Side-chain changes in a minibinder against ribosomal protein uS15

The target was bacterial uS15, an RNA-binding protein of the small ribosomal subunit. The site was a largely helical surface, rich in arginine and lysine with aliphatic residues among them, together with a loop near the C-terminus.

Target sequence: MPRRPRRILKRRATAAQKHRASDAGKVEHMASITKEKTQELINEFGKDANDSGSAAVQVAILTERIRNLTEHLKVHKKDHHTRRGLLMLVGKRRRLLSYIRNCDIDAYRELIKKLGIRDNL

The binder had 90 residues and met this site with two helices.

Starting sequence: NRRRYERELRMLQLHLRRMIPLIEDAGALVKDSRSKLAEARSGATGATPAEIRRKAAEWEWAKSVYAFWHEMRRDLKREIAETKRKIAAA

Backbone model:
């Protein structure tokens, strides 16, 4: 298992949970971005240099991952597992964008403009 | 097997809906990169030949992303049709 849960309680996963965890790990690996790029996104979209968990930063990270997976799929067109993972990330990004828009419409508009994504909410 | 195919159909339909914003983004990117290339070629920005070549490459890249997503959409529609046939046969 590539990631150890915090304060590890090594719970036995069901077959469904194991399959899901494997899929998530594979998508995360294929969608990985460099630490340098991650810090750039935190600096640009966070409230300060340590704001790695804000919704805007998460959307920026998801957008980069989606673009990386798109380039992968252009080469590996029959990788339907990765296609499924990419589309799961699109759903997650949409939910976060909806959250940001409900909190601050001006921040939402600035964010989507900076990221080059359309207003599809 | 009917239930399994019905679950698969719902998943495929959800994925098709999630592609719509990606296709729209790609279309906007093609349009924007085409406009920026045309502006650079017009001389209005004082663009160098190297800048014009870079913008042309960006437009070609944007077109390739657009074509890819439309191909993916067609593939997904075909998978949906196949799954519907399996449901009807079950």
């Amino acid at each position: 298992m590539p990631r150890r849960p915090r304060r590890i309680l090594k719970r036995r996963a069901t077959a469904a949970q194991k399959h899901r965890a494997s899929d998530a790990g594979k998508v995360e690996h294929m969608a990985s971005i460099t630490k340098e790029k991650t810090q750039e996104l935190i600096n640009e979209f966070g409230k300060d240099a340590n704001d790695s968990g804000s919704a805007a930063v998460q959307v920026a990270i998801l957008t980069e991952r989606i673009r990386n997976l798109t380039e992968h799929l252009k080469v590996h067109k029959k990788d339907h597992h990765t296609r499924r993972g990419l589309l799961m990330l699109v759903g997650k990004r949409r939910r976060l964008l909806s959250y940001i828009r409900n909190c601050d419409i001006d921040a939402y508009r600035e964010l989507i403009k900076k990221l080059g994504i359309r207003d599809n909410l | 097997n009917r239930r399994r195919y019905e679950r698969e159909l719902r998943m495929l339909q959800l994925h098709l809906r999630r592609m719509i914003p990606l296709i729209e983004d790609a279309g906007a990117l093609v349009k924007d990169s085409r406009s920026k290339l045309a502006e650079a070629r017009s001389g209005a920005t004082g663009a160098t030949p190297a800048e014009i070549r870079r913008k042309a490459a960006e437009w070609e890249w944007a077109k390739s992303v657009y074509a890819f997503w439309h191909e993916m959409r067609r593939d997904l529609k075909r998978e949906i049709a196949e799954t519907k046939r399996k449901i009807a046969a079950a």

All structures and outcomes here came from computational prediction and assessment of the interface, not from measurement. Each mutant was compared with its parent, the best design up to that point.

The first mutant changed Phe68 to His in the binder's second helix, where the phenyl ring lay against the target's Thr70, Leu73 and Lys74. The model suggested lower affinity, and the parent stayed. Histidine kept Leu73 and Lys74 but lost Thr70, so the smaller, more polar ring probably covered this patch less well.

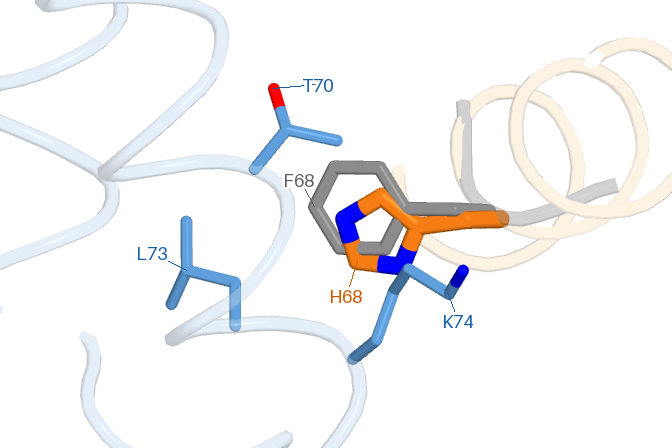
Phe68 to His, with the old side chain in gray, the new in orange, and target Thr70, Leu73 and Lys74 in blue. Dashes in these pictures mark polar contacts in a single prediction; the text counts only contacts that most of the models share.

Arg18 to Glu, in the first helix, replaced a residue that rested on the target's Leu87 and Gly91, near the like charge of Arg95. Predicted affinity stood below the parent's. Glutamate only grazed target Leu87, Gly91 and Arg94, suggesting that arginine's packing was worth more than relief from repulsion.

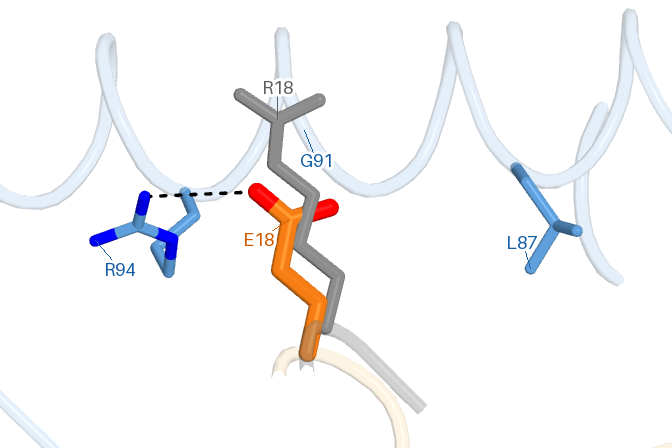
Arg18 to Glu, with target Leu87, Gly91 and Arg94.

Arg18 to Ala cut the same side chain back to a methyl group. It was flagged as a predicted loss of affinity. Alanine merely brushed the target's Val90, so the likely problem with both replacements was lack of reach.

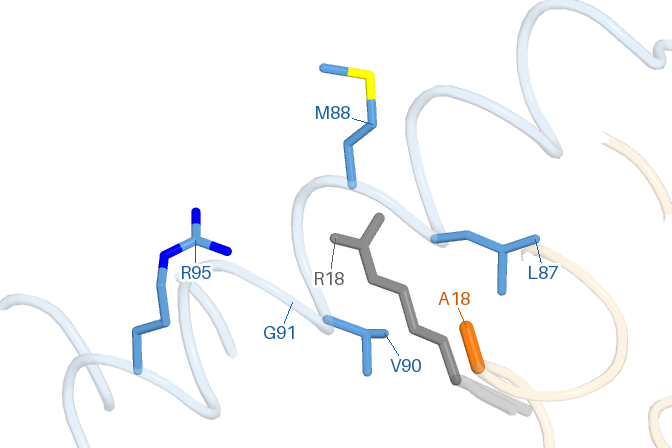
Arg18 to Ala, with target Leu87, Val90, Gly91 and Arg95.

Asp25 to Met altered a first-helix residue that touched Ile117 in the target's loop and hydrogen-bonded to the backbone of Arg118. Introduced into the binder, it severely compromised modelled affinity. The mutant could not be placed reliably, so its contacts were unknown, though methionine would be a poor substitute in that hydrogen bond.

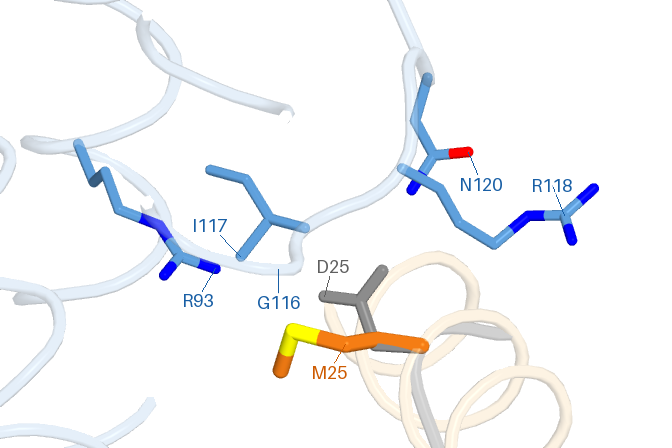
Asp25 to Met, overlaid on the parent's pose, with target Arg93, Ile117 and Arg118.

Asp32 to Leu, farther along that helix, changed a residue with no stable target contact. Here predicted binding improved, and the mutant became the parent. Leucine made no stable contact either, so the contacts did not explain the gain; its greater helix propensity may have helped.

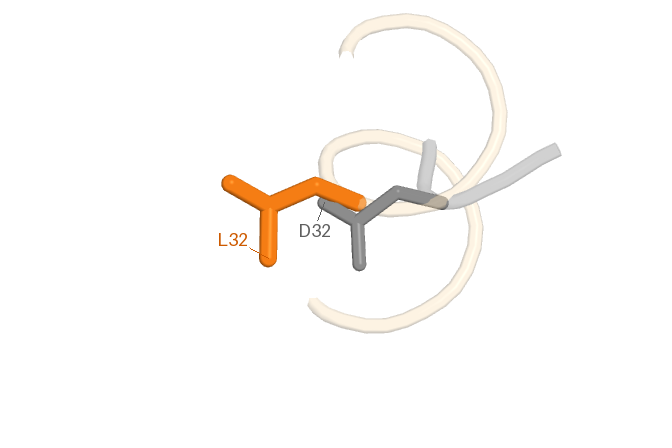
Asp32 to Leu, with no target residue near enough to be drawn.

Arg18 to Glu was then made in this parent, where arginine lay on target Leu87, Val90 and Gly91 and hydrogen-bonded to the Leu87 backbone. The model put affinity far lower. Glutamate again only skimmed the surface, and binder Pro21 lost contact with target Asn120. The arginine apparently had more to lose in this background.

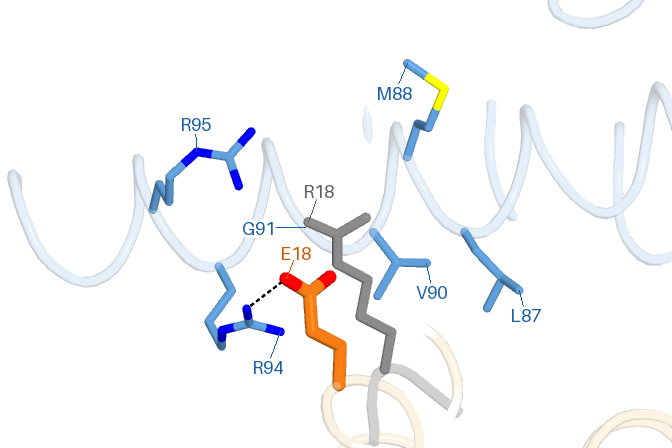
Arg18 to Glu, with target Leu87, Val90, Gly91, Arg94 and Arg95.

Phe68 to Trp enlarged the ring lying on the target's Thr70, Leu73 and Lys74. Computed affinity fell far below the parent's. Tryptophan touched the same residues, leaving the loss unexplained by contacts, although the bulkier indole may have fitted awkwardly.

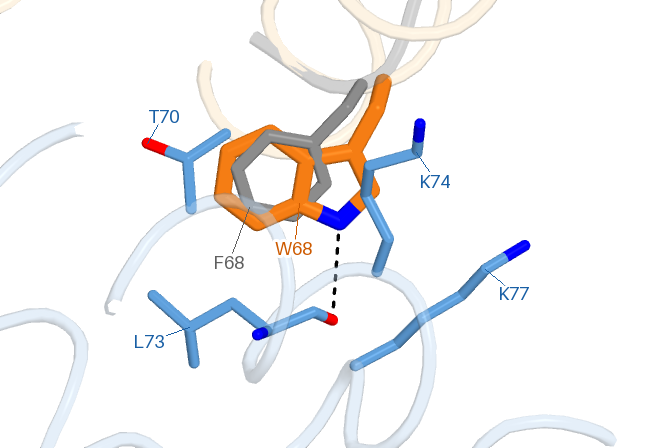
Phe68 to Trp, with target Thr70, Leu73, Lys74 and Lys77.

Asp25 to Val replaced a carboxylate that now formed a salt bridge with target Arg93 besides holding the loop at Ile117 and Arg118. The prediction flagged a large loss of affinity. As with methionine, no trustworthy pose emerged, which suggested that this position needed a polar group.

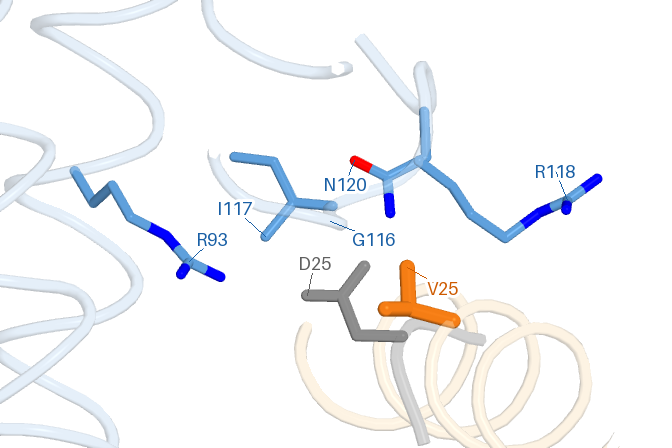
Asp25 to Val, overlaid on the parent's pose, with target Arg93, Ile117 and Arg118.

His15 to Glu changed a first-helix residue nestled against the target's Arg84 and Leu87. It gave improved predicted affinity and was carried forward. Glutamate kept that packing and added salt bridges to target Arg83 and Arg84, the probable source of the gain. Binder Glu8 also paired with Arg84, while binder Trp61 lost its packing against target Glu71.

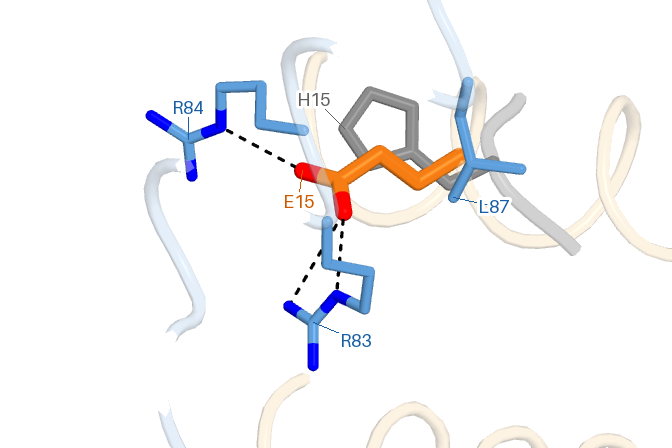
His15 to Glu, with target Arg83, Arg84 and Leu87.

Phe68 to Arg replaced the ring that now spanned target Thr70, Leu73, Lys74 and Lys77. Modelled binding deteriorated sharply. Arginine hydrogen-bonded to the backbones of Leu73 and Lys77 but packed only against Lys77, and contacts shifted along the binder's first helix. Hydrogen bonds seemed a poor trade for the phenyl ring's fit, especially with a positive charge brought among lysines.

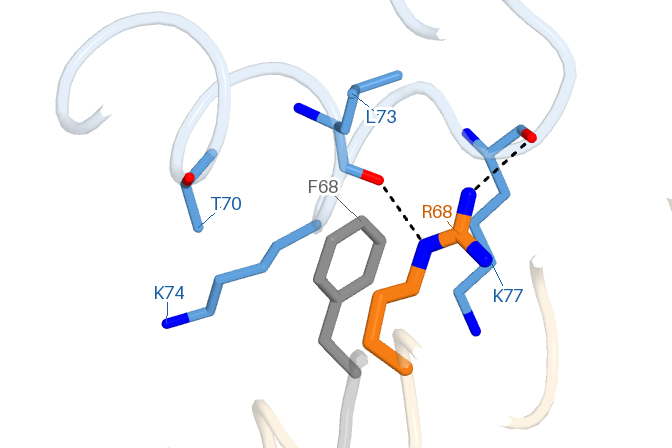
Phe68 to Arg, with target Thr70, Leu73, Lys74 and Lys77.

Ser64 to Gln lengthened a second-helix residue that hydrogen-bonded to the target's Lys74. The model left affinity about where it was, and serine stayed. Glutamine hardly met Lys74, so the original bond probably contributed little.

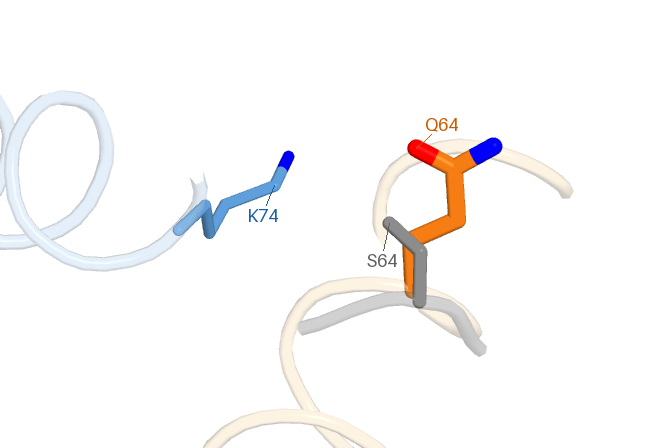
Ser64 to Gln, with target Lys74.

Leu22 to Tyr put an aromatic ring where the first helix sat on the target's Val90. Expected affinity stood far below the parent's. Tyrosine reached target Ile66 as well as Val90, but neighbouring contacts rearranged, and binder Glu24 lost its hydrogen bond to target Asn120. The larger side chain may have disturbed the seating of the helix.

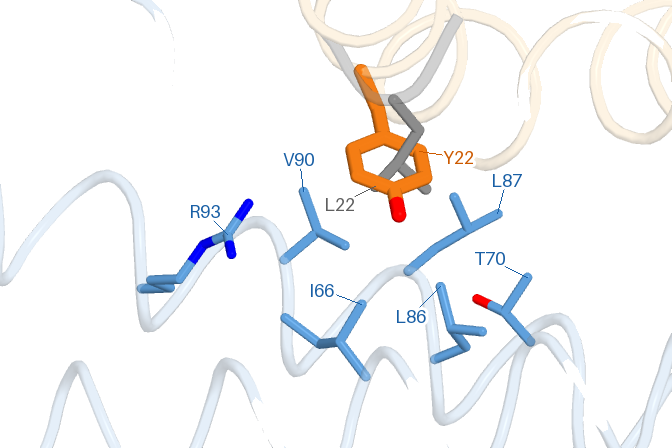
Leu22 to Tyr, with target Ile66, Leu86, Leu87 and Val90.

Trp69 to Tyr changed a second-helix residue lying against the target's Thr70 and Leu86. It registered as a predicted affinity gain and joined the parent. Tyrosine gave up Leu86 but both packed against Thr70 and hydrogen-bonded to it. Binder Pro21, Val65 and Leu76 picked up target Arg94, Thr70 and Arg83, respectively, while binder Arg18 lost target Val90 and Gly91. The new bond and a closer fit around the smaller ring could both have helped.

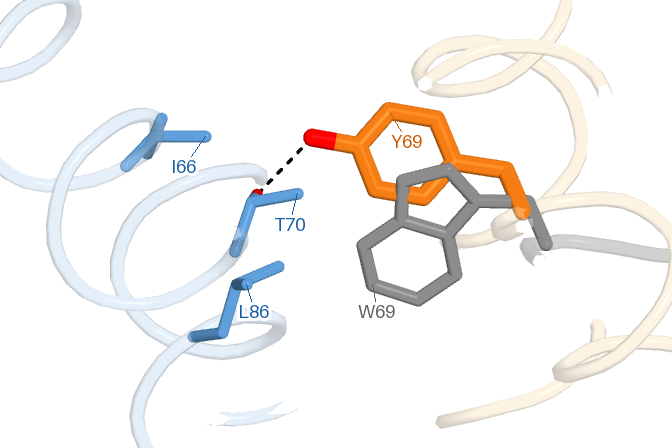
Trp69 to Tyr, with target Ile66, Thr70 and Leu86.

Ala28 to Asn added an amide where the first helix touched the target's Arg118. Predicted affinity was roughly conserved, and alanine was retained. Asparagine kept that contact and hydrogen-bonded to the backbone of target Gly116, perhaps gaining only enough to pay for shedding its water.

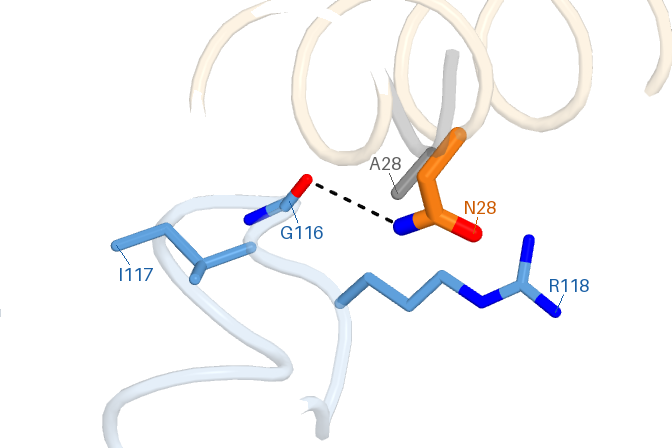
Ala28 to Asn, with target Gly116, Ile117 and Arg118.

Glu15 to Ile replaced the residue that paired with target Arg83 and Arg84 and leaned on Arg84 and Leu87. Computed binding weakened, so glutamate stayed. Isoleucine preserved the packing without the salt bridges, supporting the idea that charge mattered here.

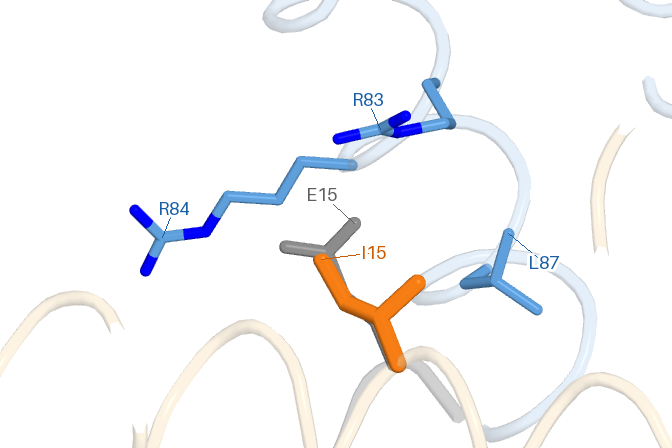
Glu15 to Ile, with target Arg83, Arg84 and Leu87.

Asp25 to Asn neutralized the residue engaging target Arg93, Ile117 and the Arg118 backbone. The model suggested essentially unchanged affinity, and aspartate remained. Asparagine lost the salt bridge, kept the loop contacts and added a hydrogen bond to target Asn120. Set beside methionine and valine, it implied that a short hydrogen-bonding side chain mattered more than charge.

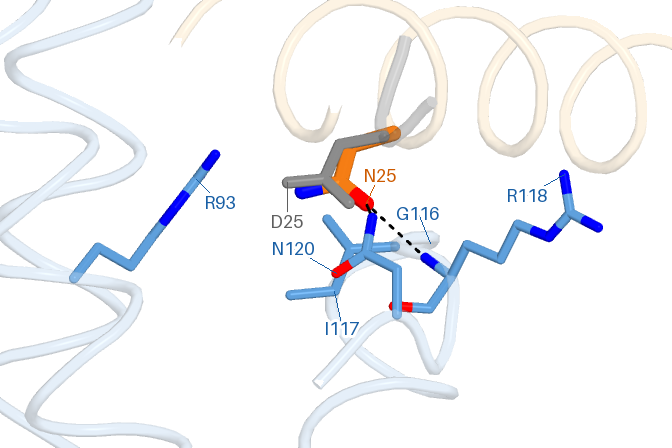
Asp25 to Asn, with target Arg93, Ile117, Arg118 and Asn120.

Glu8 to Gln neutralized a first-helix residue that had no persistent target contact in this parent. Predicted affinity stood about level with the parent's, and the change was not kept. Glutamine also found no lasting partner, consistent with a peripheral position, although binder Ala28 and Leu32 gained contacts with the target's loop.

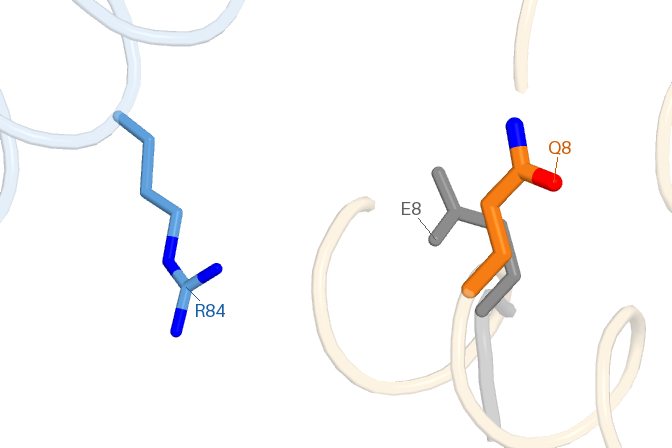
Glu8 to Gln, with target Arg84.

Pro21 to Ile replaced a proline within the first helix that touched the target's Arg94. The prediction flagged a gain in affinity, and the change was kept. Isoleucine covered target Val90 as well as Arg94, while binder Glu24 gained a salt bridge to target Arg118 and binder Ala28 met target Ile117. Added hydrophobic contact and a more regular helix were both plausible causes.

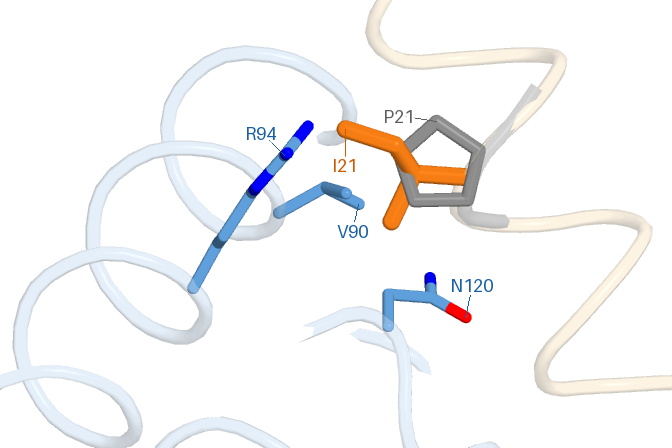
Pro21 to Ile, with target Val90, Arg94 and Asn120.

The best design overall combined Asp32 to Leu, His15 to Glu, Trp69 to Tyr and Pro21 to Ile. Its predicted binding was far better than the start's, with a confidently modelled interface in which binder Leu32 now touched target Gly116.

Final sequence: NRRRYERELRMLQLELRRMIILIEDAGALVKLSRSKLAEARSGATGATPAEIRRKAAEWEWAKSVYAFYHEMRRDLKREIAETKRKIAAA

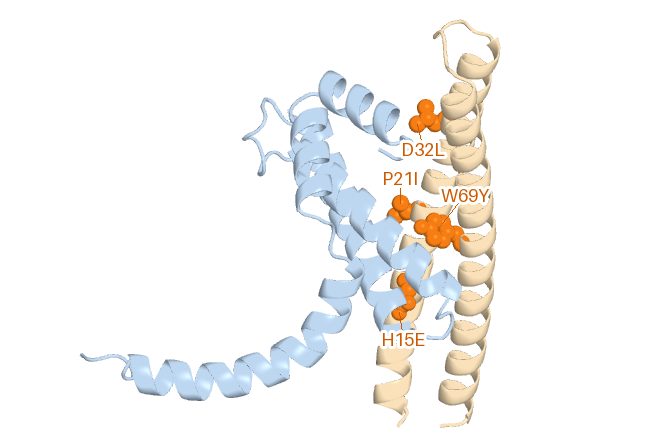
The final complex, with the target in pale blue, the binder in pale orange and the side chains that differ from the start as orange spheres.

On the binder's first helix, the predictions favored glutamate at 15 beside the target's Arg83 and Arg84, the long arginine at 18 over target Leu87, and aliphatic side chains at 21 and 22 around target Val90. They favored aspartate or asparagine at 25 to hold the target's loop backbone, and leucine over aspartate at 32. On the second helix, they preferred phenylalanine at 68 against target Leu73 and Lys74, and tyrosine at 69 bonded to target Thr70. Binder positions 8, 28 and 64 tolerated the amides tried. The predictions argued against hydrophobic replacements at 15 or 25, proline at 21, larger aromatics at 22 or 68, polar or charged residues at 68, and shortening Arg18, even to offer this basic target an opposite charge.